A single arginine supplies the only positive charge in this site on a Hyphomicrobiales acylphosphatase. It sits near one end of an alanine-rich helix, with two aspartates at the other end and a strand running alongside.

The target sequence is: MTDRAIVHVTVRGRVQGVGYRAWVEDQAILNGLDGWVRNRSDGSVEALFEGPSDDVAAMVAACRMGPPSARVDAVTANPATSDQLKPRQPGGTFSVLPTL

The binder is a nanobody, which starts as: QVQLQESGGGLVQPGGSLRLSCAASGFTVSSSVMYWVRQAPEKGLEWVSTITSSRGKKYYADSVKGRFTVSRDNAKNTLYLQMNSLKPEDAAQYYCAKLDMSPGLPWKEYRGQGTQVTVSS

Co-folded model of the target and the binder:
């Protein structure tokens, strides 16, 4: 299956201040995924991933771990639209966005 | 209904090998994104490996690359994890999981009961 997917992910747990966003950025770039990641003021990490559906699914599975110092309690993933990609930097692959 | 049953865990010496199996029912393994996660005592879940649906592309956590191999047998509807050169830090409860990517719905994980791997001298 070579279909592309855009998926919105929310990660809850001890996931801020532990290198989670940097880890997500590194993994997404290594796997050739587009999108962005940011902290939310409620303590969660929010991400959007775009790419081949199988590769996005693999990234979502990896998000259940995060870096060694994180403790992930929950990951939710929902289909998303291309409009949600707009916050990322033009010409780049993956962006770390300001906290909302 | 989706069911996943892991087996093949046990006690092994450092440097040893073990093959885990995950028998699946209620869905087709080859049509699903399947993955292995593990949990050591007092630690969170650690992603280990993923095999994608139609193309069978394989992904590994850095901690297991070169030592573990994920595979499947579509005729038996079974997922495998071959673990070579086992280390004490690989000791954990190992779970297989299915990611349900139904169109228009939140993506959902199904996970088995797990199988214990113990690595000791």

Every structure here is predicted, and every change in binding reflects a computed score for the interface, with nothing measured. Each mutant carries one swap in the binder and is compared with the reference, the best design so far, beginning with the starting sequence.

## S53 in CDR2

S53→G leaves computed binding about where it was. The binder's serine hydrogen-bonds to target D54, whereas glycine makes no lasting contact, so that bond seems to contribute little. The reference keeps its serine.

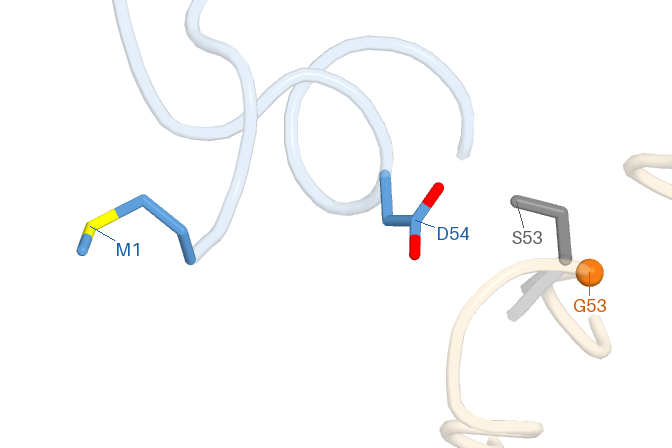
S53→G, with the old side chain in gray, the new residue in orange, and target M1 and D54 in blue. Only one of the repeated predictions is pictured each time, with dashes for its possible hydrogen bonds; some don't hold up in repeat predictions, and the text doesn't count them.

## V33 in CDR1

With V33→L, computed binding goes down sharply. Valine rests against target A57 in the middle of the helix, and the leucine mutant cannot be placed reliably on the target. Both residues are hydrophobic, so the likely trouble is size: an alanine surface allows a close approach that leaves little spare room.

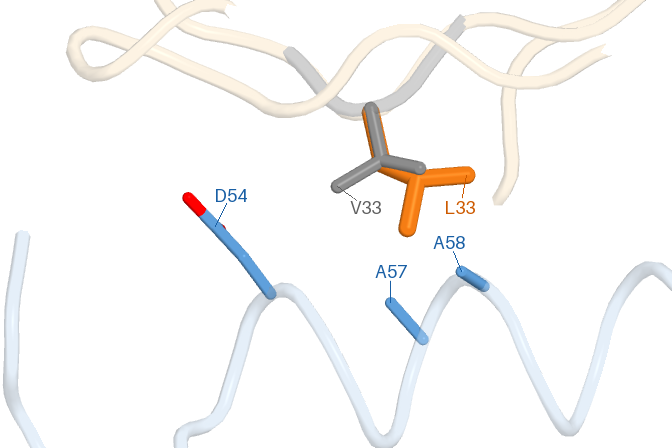
V33→L laid onto the reference pose, beside target D54, A57 and A58.

## E109 in CDR3

The E109→W mutant is far inferior by the score. Glutamate forms a salt bridge with the site's arginine, target R64, and with tryptophan the binding pose becomes uncertain. Lost charge, added bulk or both could be responsible.

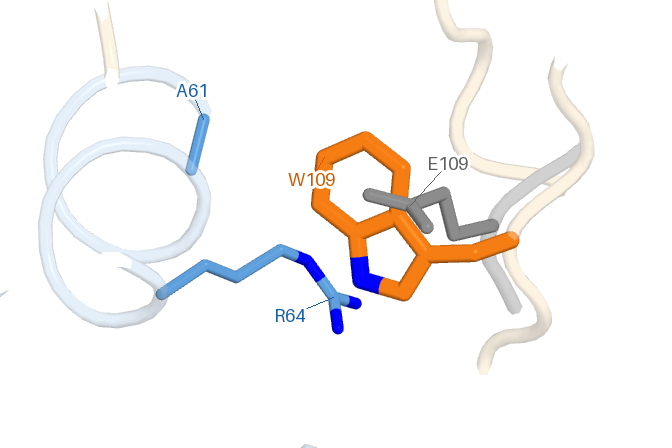
E109→W superimposed on the reference pose, near target A61 and R64.

## R55 in CDR2

R55→Y makes no real difference to computed binding. The binder's arginine pairs with target D55, while tyrosine finds no consistent partner. This salt bridge looks dispensable, perhaps because binder K57 and Y59 engage the same aspartate. The reference stands.

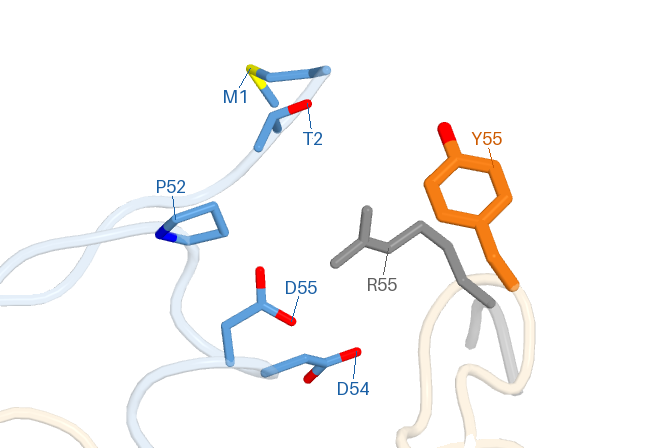
R55→Y with target M1, T2, P52, D54 and D55.

## Histidine at 55

By the score, R55→H is level with the reference, and it is not adopted. The bridge to target D55 disappears again, and the shorter, mostly neutral histidine puts nothing stable in its place.

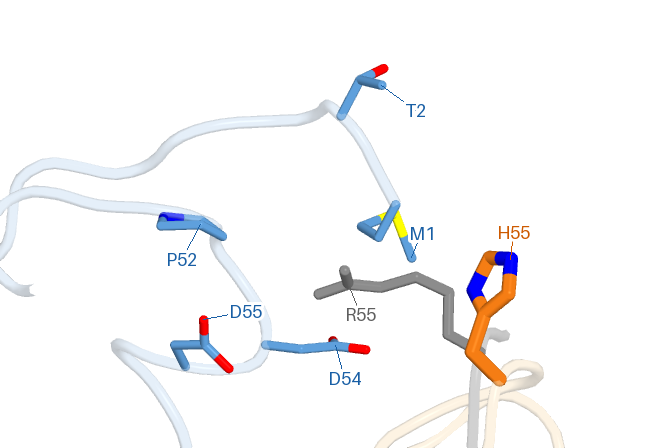
R55→H near target M1, T2, P52, D54 and D55.

## Y35 in CDR1

Computed binding goes down with Y35→I. Both side chains lie against target A61, so the contacts alone don't explain the drop. A flat ring may cover this shallow stretch of helix better than a branched chain does.

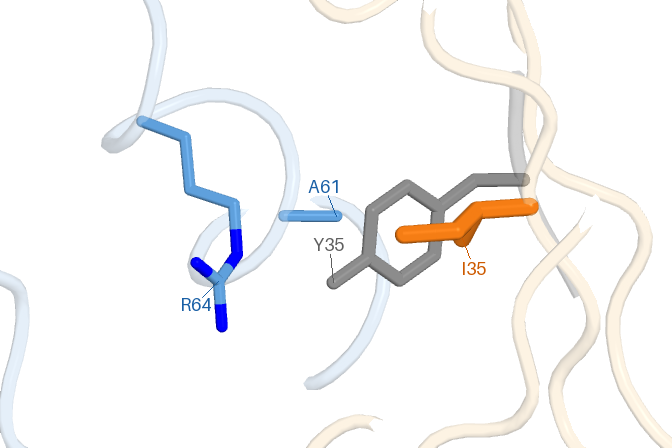
Y35→I opposite target A61 and R64.

## P106 in CDR3

P106→F sends computed binding far down. Proline sits against N78 on the target's strand, and the phenylalanine mutant has no dependable pose. Proline restricts the backbone, so it may help position its neighbor, binder W107, which lies between the target's helix and strand.

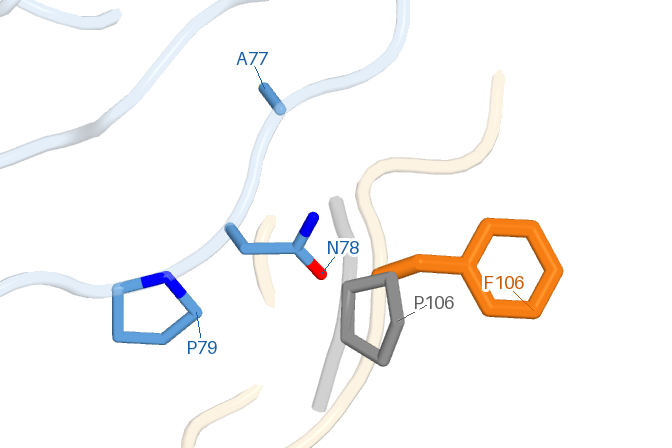
P106→F alongside target A77, N78 and P79.

## S54 in CDR2

The S54→R mutant scores much like the reference, which is retained. Serine only grazes target D54, while arginine reaches target D3 to form a salt bridge. An ion pair at the rim competes with water, which may be why this one adds so little.

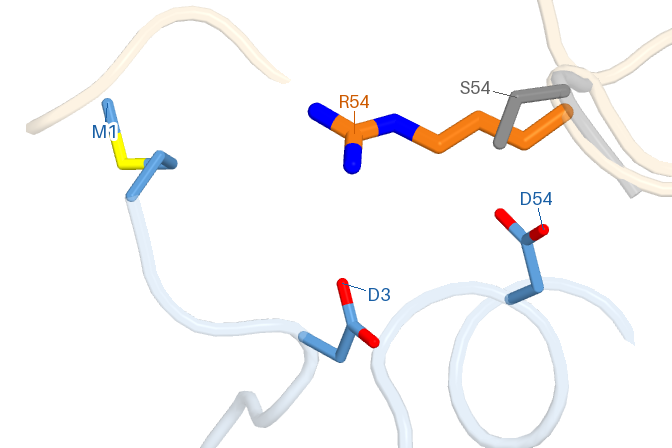
S54→R with target M1, D3 and D54.

## Tryptophan at 55

Computed binding holds steady with R55→W, and the reference is unchanged. The bridge to target D55 gives way to a glancing contact with target M1. With three different rings tolerated, binder position 55 appears to have plenty of space and little responsibility.

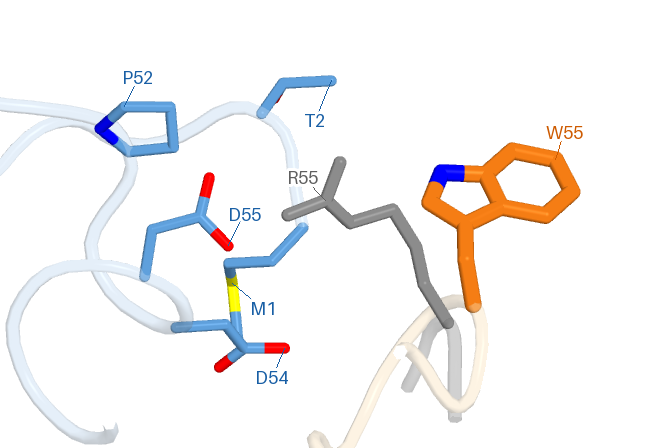
R55→W beside target M1, T2, P52, D54 and D55.

## G104 in CDR3

With G104→T, computed binding goes up, and this mutant becomes the reference. Threonine, like glycine, only brushes target P79. The new contacts are elsewhere in the loop, where binder L99 now meets target V60 and binder W107 meets target P79. A β-branched residue allows fewer backbone conformations than glycine, so it may hold CDR3 in a better-fitting shape.

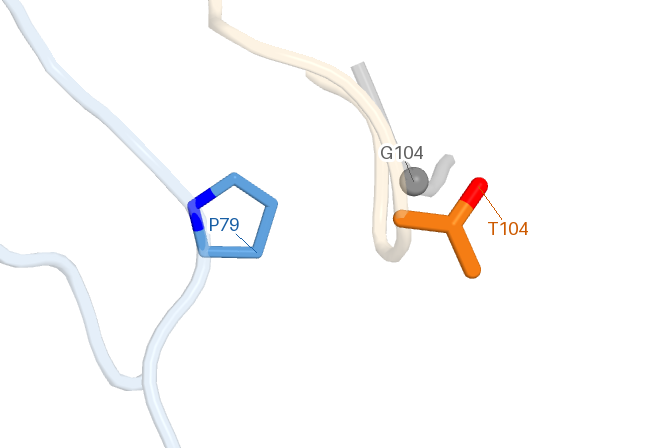
G104→T next to target P79.

## S102 in CDR3

S102→G is greatly inferior to the new reference by the score. Serine hardly reaches target P79, yet the glycine mutant has no trustworthy pose. So faint a contact cannot explain the loss, which suggests that the serine supports the loop's own structure.

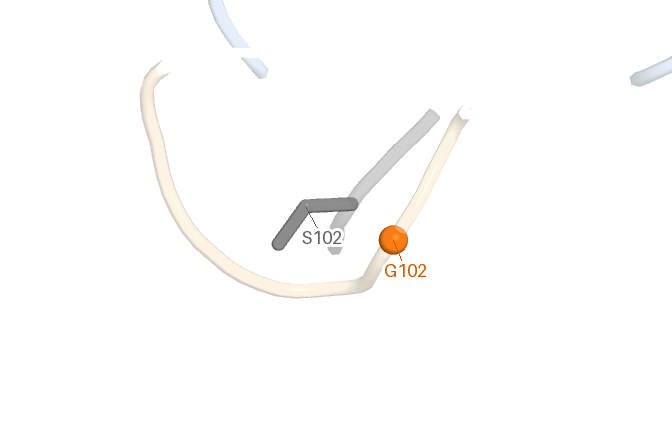
S102→G, with no target residue near enough to be drawn.

## Arginine at 53

S53→R is superior by the score and joins T104 in the reference. The serine offered a hydrogen bond to target D54. Arginine lies along that aspartate, makes both a salt bridge and a backbone hydrogen bond with it, bridges to target D3 and hydrogen-bonds to the target's own S53. Binder M101 also settles against target S53. A long, positive side chain seems well matched to this acidic end of the helix.

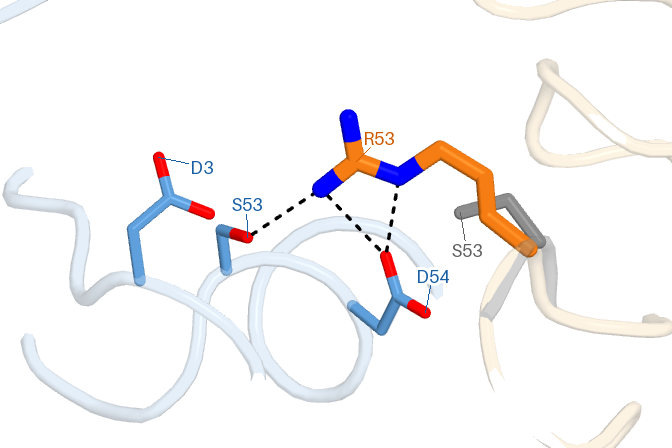
Binder S53→R with target D3, S53 and D54.

## P103 in CDR3

P103→I takes computed binding down. Either residue merely skims target P79, but binder M101 loses its contact with target S53, and binder W107 with target A5. Replacing the rigid proline probably shifts the loop enough to disturb these neighbors.

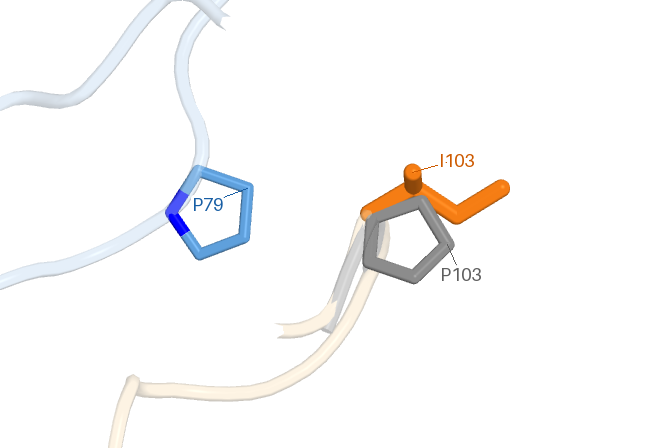
P103→I beside target P79.

## Tyrosine at 102

Computed binding goes down steeply with S102→Y. Serine's marginal contact with target P79 gives way to a complex that cannot be modelled with confidence. Since removing the side chain and enlarging it both fare badly, the loop may need serine's small size together with its hydroxyl.

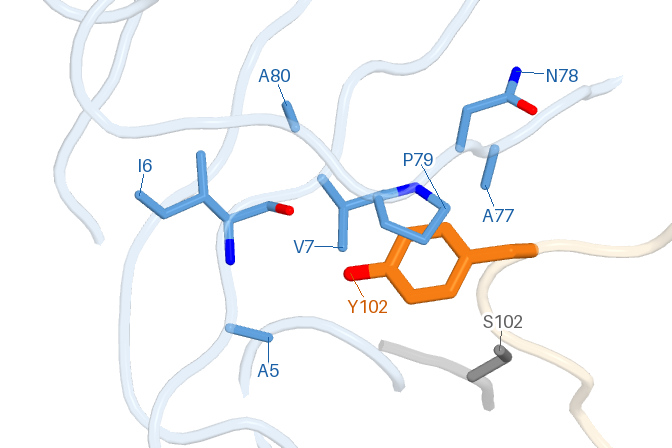
S102→Y laid onto the reference pose, with target A5 to V7 and A77 to A80.

## K57 in CDR2

The K57→Y mutant comes out inferior by the score. Lysine's salt bridge to target D55 is lost, tyrosine makes no persistent contact, and binder R53 also loses its bridge to target D3. Of the binder's two charges that began beside target D55, K57 appears to matter more than R55.

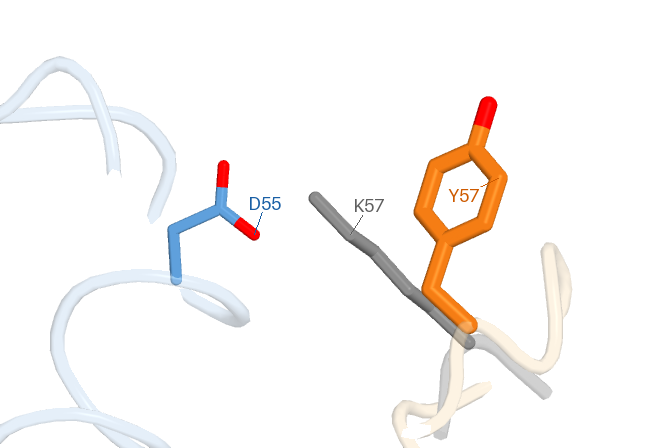
K57→Y near target D55.

## T52 in CDR2

Computed binding goes up with T52→G, which is carried into the reference alongside R53 and T104. Threonine presses against target D54, and glycine scarcely touches it, so the contacts do not account for the gain. Extra room or backbone freedom may let the adjacent binder R53 sit more comfortably.

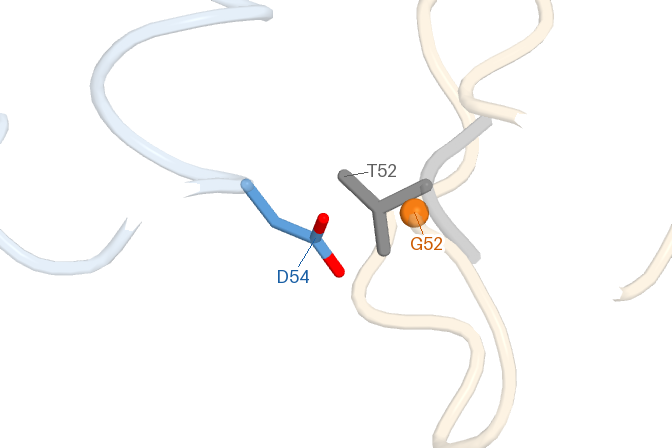
T52→G next to target D54.

## Tyrosine at 33

V33→Y is far inferior by the score. Tyrosine keeps valine's contact with target A57 and spreads onto target S53 and D54, while binder Y59 gains a hydrogen bond to the backbone of target D54. However, binder R53 loses its hydrogen bond to target S53 and its packing against target D54, and binder W107 leaves target A5. As with leucine, extra bulk seems costly, here by displacing more useful contacts.

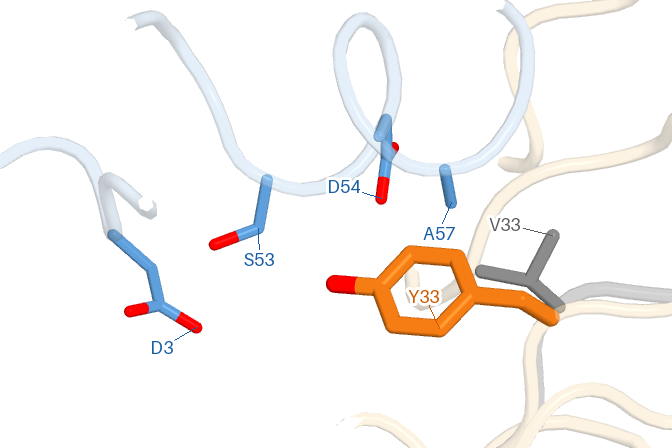
V33→Y among target D3, S53, D54 and A57.

## The design and the site

The best design overall carries T52→G/S53→R/G104→T, and its computed binding is far above that of the start.

Its sequence is: QVQLQESGGGLVQPGGSLRLSCAASGFTVSSSVMYWVRQAPEKGLEWVSTIGRSRGKKYYADSVKGRFTVSRDNAKNTLYLQMNSLKPEDAAQYYCAKLDMSPTLPWKEYRGQGTQVTVSS

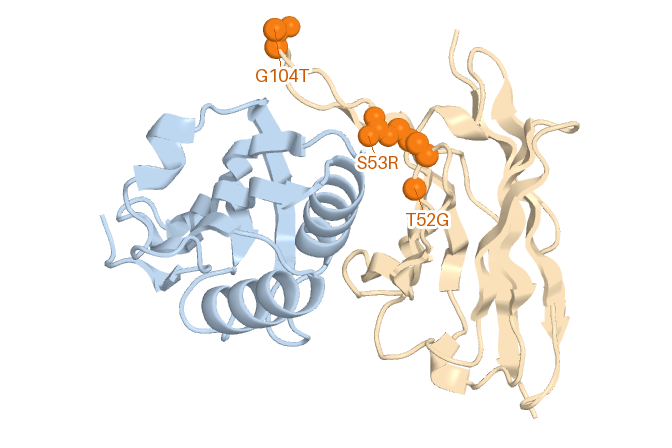
The final complex, with the target in pale blue, the binder in pale orange and T52→G/S53→R/G104→T as orange spheres.

The predictions favor a close hydrophobic fit over the target's helix. Binder V33, L99 and M101 gather around target A57, binder T50 covers target A58, and binder Y35, E46 and W47 between them cover target A61, A62 and M65. Position 33 does best with compact valine, and 35 prefers tyrosine to isoleucine. Binder W107, never swapped here, spans helix and strands and pairs its backbone with that of target A77.

At the acidic end, they favor long, positive side chains in specific places: binder R53 on target D54, with glycine before it, and binder K57 on target D55, helped by binder Y59. Charge at binder positions 54 and 55 makes little difference. Binder E109 is much preferred to tryptophan, although its bridge to target R64 is not among the final model's contacts.

In CDR3 they favor S102, P103, T104 and P106, probably for the shape these give the loop, since the first three hardly touch the target. The swaps to avoid are those that enlarge position 33, replace the loop's serine or prolines, or trade the charge at 57 or 109 for an aromatic ring.